# A minibinder against a CDGSH zinc finger protein from Euzebya

The starting design was an 87-residue minibinder that sat against an iron-binding, CDGSH-type zinc finger domain-containing protein from Euzebya.

Target sequence: MTRRTYATDEIEVGWDASLCIHTARCLKAAPEVFDVHRRPWIVPDAGSAEEVIGAVAKCPTGALTVRRIGNVDPAEALPEQPNVLLVPNGPLMIRGQVEIVQPDGTVVRRSSRVTLCRCGASENKPYCDASHRRIGFSTADEAPEPEPLPRVPEAERESPADCG

Starting binder sequence: SRRERLVRELEELFERVDLRNITEEEKRERERLIRELLREGFDERNPNPKISIFMVLYGAYDADIERVELIEEGDRRVIRIYFRRRQ

The binder's second strand paired with the target backbone at Q97, E99 and V101. Its third helix lay across target V84, L86 and I94, and its second helix reached target D141.

All structures were modelled, and every effect came from comparing predicted interfaces rather than from measurement. Each design was built on the baseline, the best design up to that point, and its mutations were kept only if it became the new baseline.

## The third helix and the paired strand

The first design changed G to F at position 59, where the glycine had only grazed target L92, C117 and R118. Its predicted binding paralleled the baseline's. The ring rested against target L86 and R118, but binder M55 and A63 lost contact with target V84 and C117, respectively, perhaps cancelling the gain.

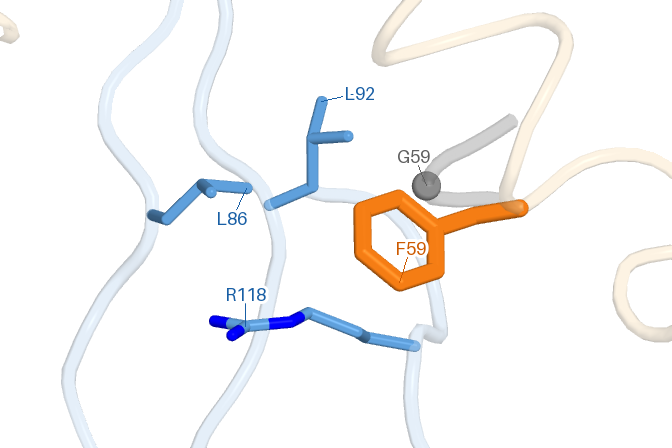
G to F at position 59 beside target L86, L92 and R118, with the old side chain gray, the new one orange and target residues blue. Throughout, dashed lines are the polar contacts of just the one model drawn; some don't hold up in repeat predictions, and the text doesn't count them.

Next came I to A at position 79, a strand residue that touched target P82 and paired with Q97 and E99. This variant was predicted to be a worse binder than the baseline. Alanine kept those contacts, but binder E44 left target N83, and binder S52 lost its hydrogen bond to P82. A methyl group probably filled this hydrophobic site too poorly.

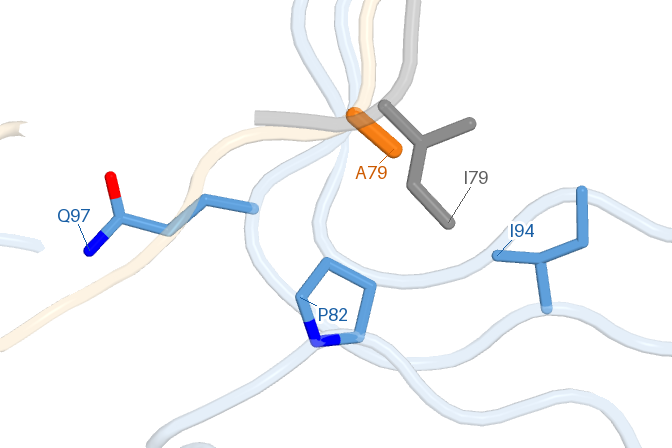
I to A at position 79, with target P82, I94 and Q97.

Three mutations followed together: E to S at position 44, S to L at 52 and I to L at 79. The old residues had touched target N83, hydrogen-bonded to P82 and rested on P82, respectively. Tighter binding was computed, and this became the baseline. S44 made a backbone hydrogen bond with target V84, L52 lay against Q81 and V84, and L79 reached I94 as well as P82. Better hydrophobic coverage was a plausible cause, though no single mutation could be credited.

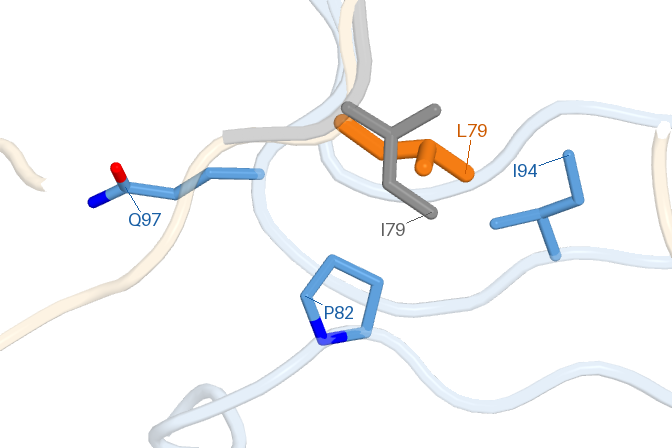
I to L at position 79, with target P82, I94 and Q97.

The next design changed F to A at position 83, which had touched target I100 and paired with V101. The predicted interaction was preserved. Alanine kept the backbone pairing and met target P126 instead of I100, suggesting that the ring was dispensable here.

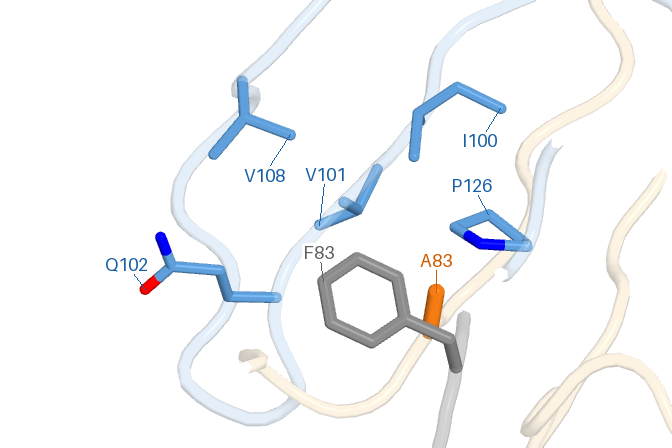
F to A at position 83, with target I100, V101, Q102, V108 and P126.

## The loop facing the target's cysteines

Position 62, which sat loosely near target R118, G120 and K125, was changed from D to N. This shifted predicted binding favorably and set a new baseline. Asparagine hydrogen-bonded to the backbone of R118 and settled against G120. Its amide can donate a hydrogen bond, as a charged aspartate cannot, which may have suited this exposed backbone.

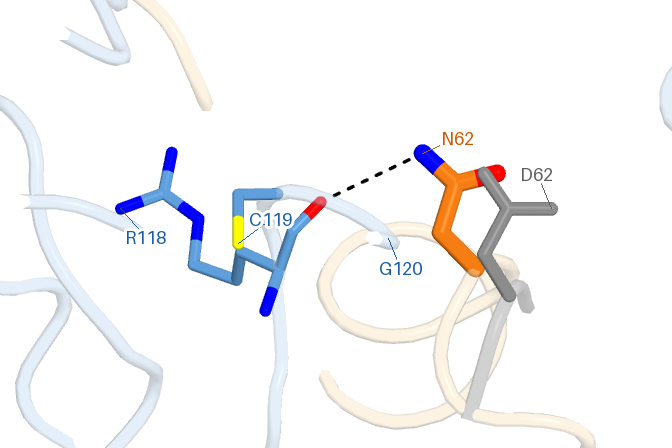
D to N at position 62, with target R118, C119 and G120 and the old binder laid onto the new pose.

One design combined F to Y at position 14, A to G at 63, V to I at 78 and R to P at 86. F14 had no lasting target contact, A63 touched target C117 and P126, V78 touched Q97 and E99, and R86 brushed N124 and K125. In prediction it outperformed the baseline, and all four mutations were carried forward.

Of the new residues, only I78 held steady contacts, still with Q97 and E99. The binder shifted, giving up contacts from its F42 and D43 while its second helix engaged the target more closely. Binder R35 formed a salt bridge with target D141, R39 hydrogen-bonded to that residue's backbone, and L38 met E142. This reseating may have explained the gain, but its source was not isolated.

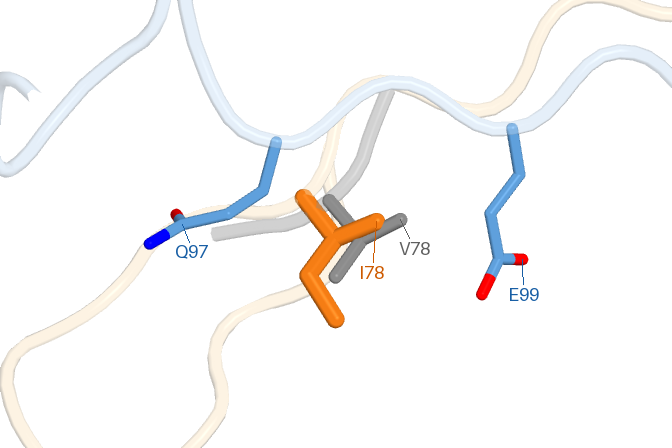
V to I at position 78, with target Q97 and E99.

Then came K to R at position 27, D to N at 64 and R to H at 67. Only D64 had approached the target, grazing K125 and P126. The variant was predicted to be as good a binder as the baseline. N64 sat more firmly against both residues, to no evident benefit, while R27 and H67 made no steady contact.

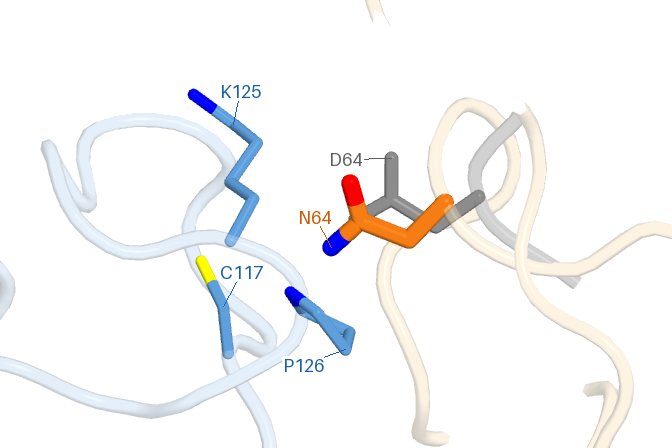
D to N at position 64, with target C117, K125 and P126.

## Around the target's N83 and V84

R to E at position 45 replaced a loop residue that only skimmed target N83 and V84. Weaker binding was computed. Glutamate still skimmed N83, so direct contacts explained little. The charge reversal may have been unwelcome near a target face carrying several acidic residues.

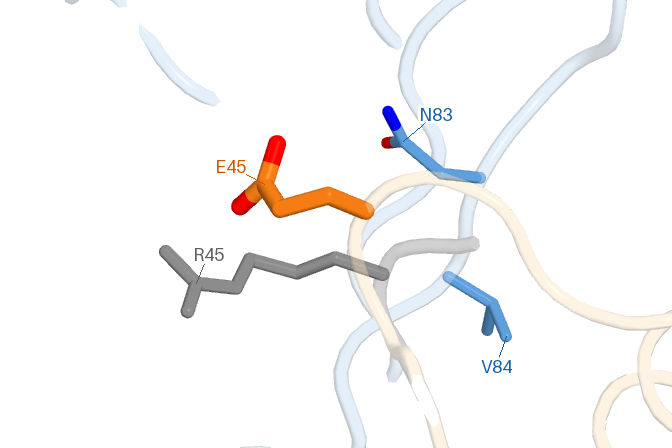
R to E at position 45, with target N83 and V84.

Another design made L to S at position 52, V to I at 56, A to G at 60 and D to N at 64. L52 had rested on target Q81 and V84, while the others lightly touched V84 and L92, L92 and C117, and K125 and P126, respectively. The modelled interaction held at the baseline's level. S52 largely let go, G60 and N64 stayed marginal, and I56 contacted target V84, L92 and I94. Hydrophobic bulk added at 56 may have compensated for that removed at 52.

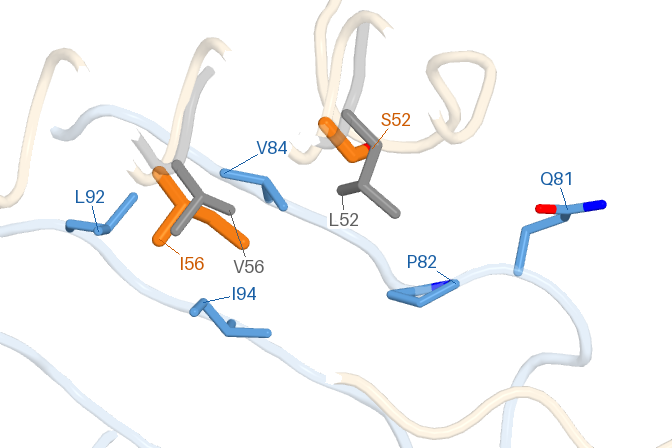
V to I at position 56 and L to S at 52, with target Q81, P82, V84, L92 and I94.

Position 45, at the fringe of target N83 and V84, was also changed from R to Y. Predicted binding shifted unfavorably. Tyrosine was just as loosely engaged, and binder R39 lost contact with target E142. Both replacements at 45 removed a positive charge, so the arginine may have helped through longer-range attraction.

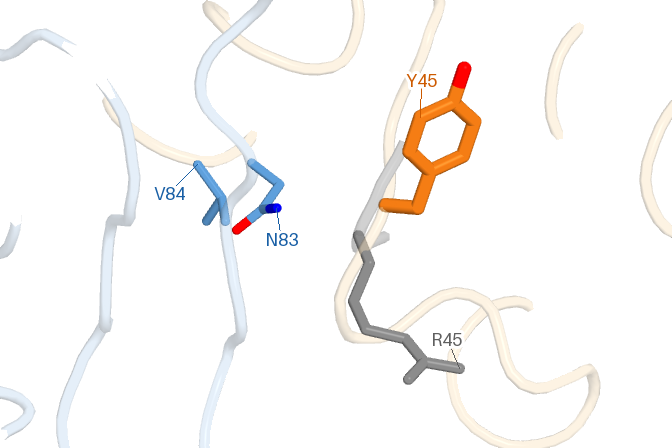
R to Y at position 45, with target N83 and V84.

## The hydrophobic face between helix and strand

The next mutations were L to I at position 52, L to M at 70, L to E at 79 and I to K at 81. L52 had touched target Q81 and V84, L70 had grazed Q81 and P82, L79 had covered P82 and I94, and I81 had touched I100. The variant's predicted binding fell far below the baseline's, and no reliable bound arrangement emerged. The likeliest cause was the charges at 79 and 81, which would be costly to bury against hydrophobic residues, though neither was tested alone.

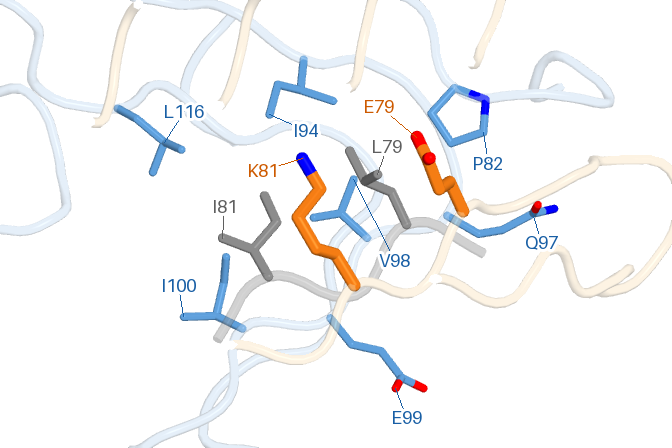
I to K at position 81 and L to E at 79, with the variant laid onto the earlier pose beside target P82, I94, I100 and L116.

Another set comprised P to Y at position 47, L to F at 52, V to Y at 56 and R to M at 85. P47's backbone had bonded to target Q81, L52 and V56 had lain by V84, and R85 had touched P103. This variant was predicted to be a much worse binder. F52 and Y56 both reached target L86, while Y47 and M85 made only glancing contacts. The binder moved, its Y58 leaving L86 and its R39 leaving D141 and E142. The new rings may have crowded the helix out of place.

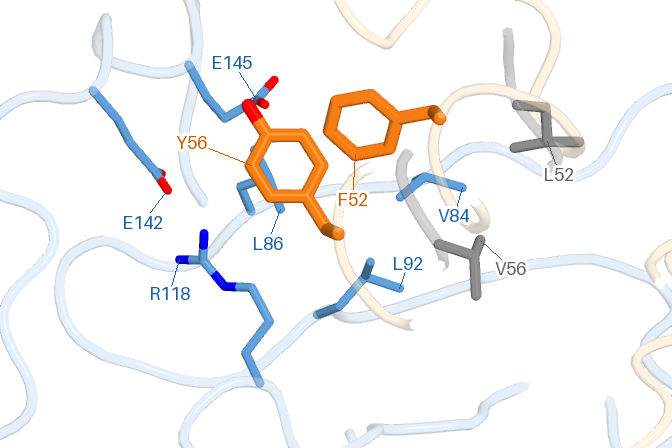
L to F at position 52 and V to Y at 56, with target V84, L86, L92 and R118 and the old binder laid onto the new pose.

## The hairpin and the helices

The following design made D to E at position 75, R to K at 76, R to I at 80 and F to V at 83. D75 had grazed target E80, R76 had touched Q97, R80 had formed a salt bridge with E99, and F83 had touched I100 and P126. The computed result was weaker binding. K76 kept its contact, but E75 brought negative charge close to E80, I80 could not form the salt bridge, and V83 left I100. Since alanine had been tolerated at 83, the electrostatic changes were the likelier cause.

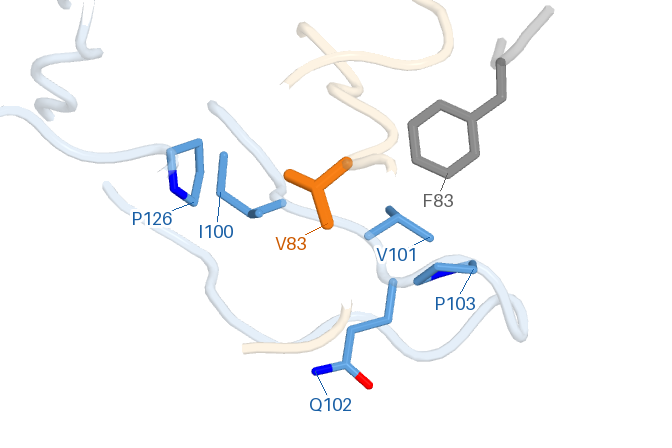
F to V at position 83, with target I100, V101 and P126 and the old binder laid onto the new pose.

Next were I to V at position 53, D to N at 64 and D to G at 75. I53 had no steady target contact, D64 skimmed target K125 and P126, and D75 skimmed E80. The predicted interaction was severely undermined. N64 touched K125, the other two changed little, and binder R39 lost target E142, hardly enough to explain the drop. N64 had appeared in two neutral designs, so suspicion fell on V53 or G75, perhaps acting through the binder's own fold.

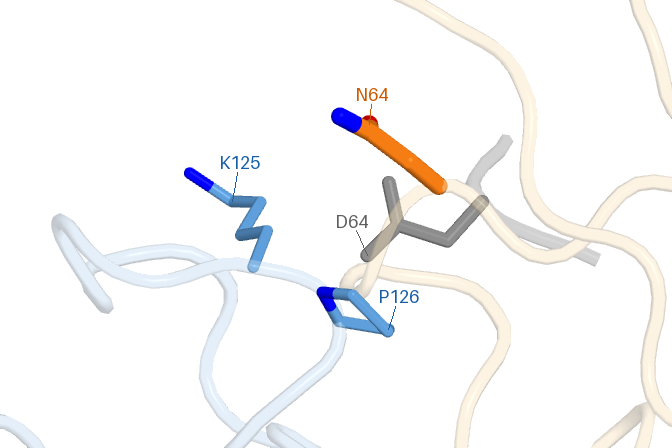
D to N at position 64, with target K125 and P126.

Then came L to F at position 38, Y to Q at 58, R to K at 77 and I to F at 81. L38 and Y58 had both contacted target L86 and E142, R77 had bonded to E80 and Q81, and I81 had touched I100. Predicted binding shifted sharply for the worse. F81 reached target I94, V98, I100 and L116, but F38 and Q58 nearly disengaged, K77 lost the backbone bond to E80, and the bonds from binder R35 and R39 to target D141 disappeared. Those losses probably outweighed any benefit of the larger residue at 81.

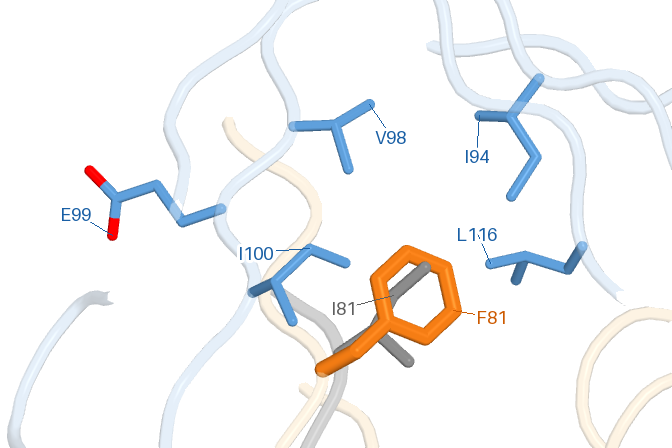
I to F at position 81, with target I94, V98, E99, I100 and L116.

E to P at position 24 altered a second-helix residue with no lasting target contact. Modelled binding paralleled the baseline's. Proline also stayed clear of the target, and was presumably tolerated because it sat near the start of the helix.

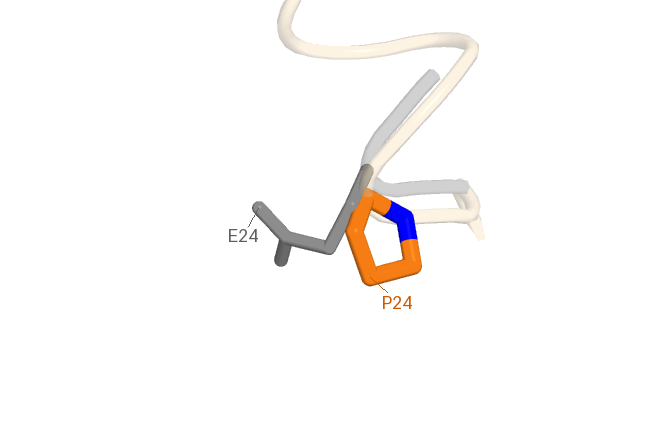
E to P at position 24, with no target residue close enough to be drawn.

A further design combined L to Q at position 70, D to L at 75, R to Y at 76 and F to I at 83. L70 had brushed target Q81 and P82, D75 had brushed E80, R76 had touched Q97, and F83 had touched I100 and P126. It was predicted to be a far worse binder, and the complex could not be modelled with confidence. With no contacts to inspect, disruption of the hairpin that presented the pairing strand remained a guess.

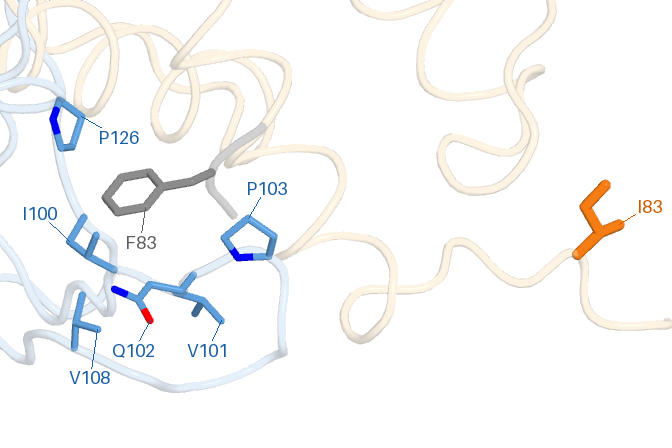
F to I at position 83, with the variant laid onto the earlier pose beside target I100, V101, V108 and P126.

## What the target wants

The best design overall carried Y14, S44, L52, N62, G63, I78, L79 and P86. It had a confidently modelled interface and was predicted to bind far better than the start.

Final binder sequence: SRRERLVRELEELYERVDLRNITEEEKRERERLIRELLREGFDSRNPNPKILIFMVLYGAYNGDIERVELIEEGDRRILRIYFRRPQ

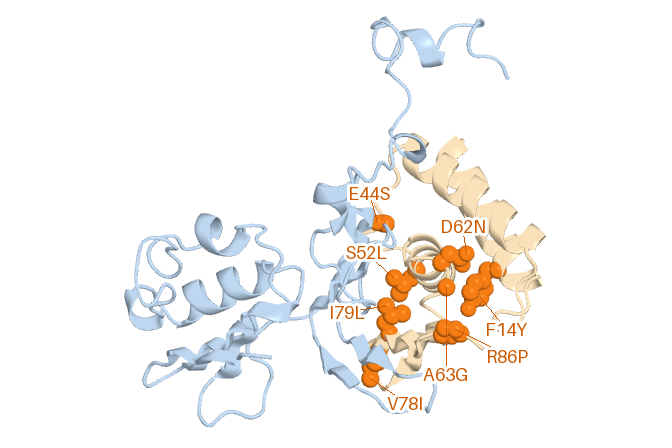
The final complex, with the target pale blue, the binder pale orange and side chains that differ from the start as orange spheres.

The predictions favored a binder strand paired with target Q97, E99 and V101, with sizeable hydrophobic residues at binder positions 79 and 81 covering P82, I94 and I100, and R80 facing E99. They favored aliphatic coverage of target V84 from position 52 or 56, with binder L38 and Y58 against L86 and E142, and R35 and R39 at D141. Binder R77 held target E80 and Q81, and Y61 lay along C117, R118, G120 and K125. Beside it, asparagine was preferred to aspartate at 62, although its own contacts did not persist in the final model.

The clearest things to avoid were shrinking position 79 to alanine and replacing R45, each unfavorable alone. Evidence from combined mutations also argued against charges at 79 and 81, aromatic rings at both 52 and 56, and replacing D75. Extra contacts at 59, 64 or 81 did not ensure better predicted binding; the favored design kept the strand pairing, the hydrophobic coverage and the hold on D141 and E142 together.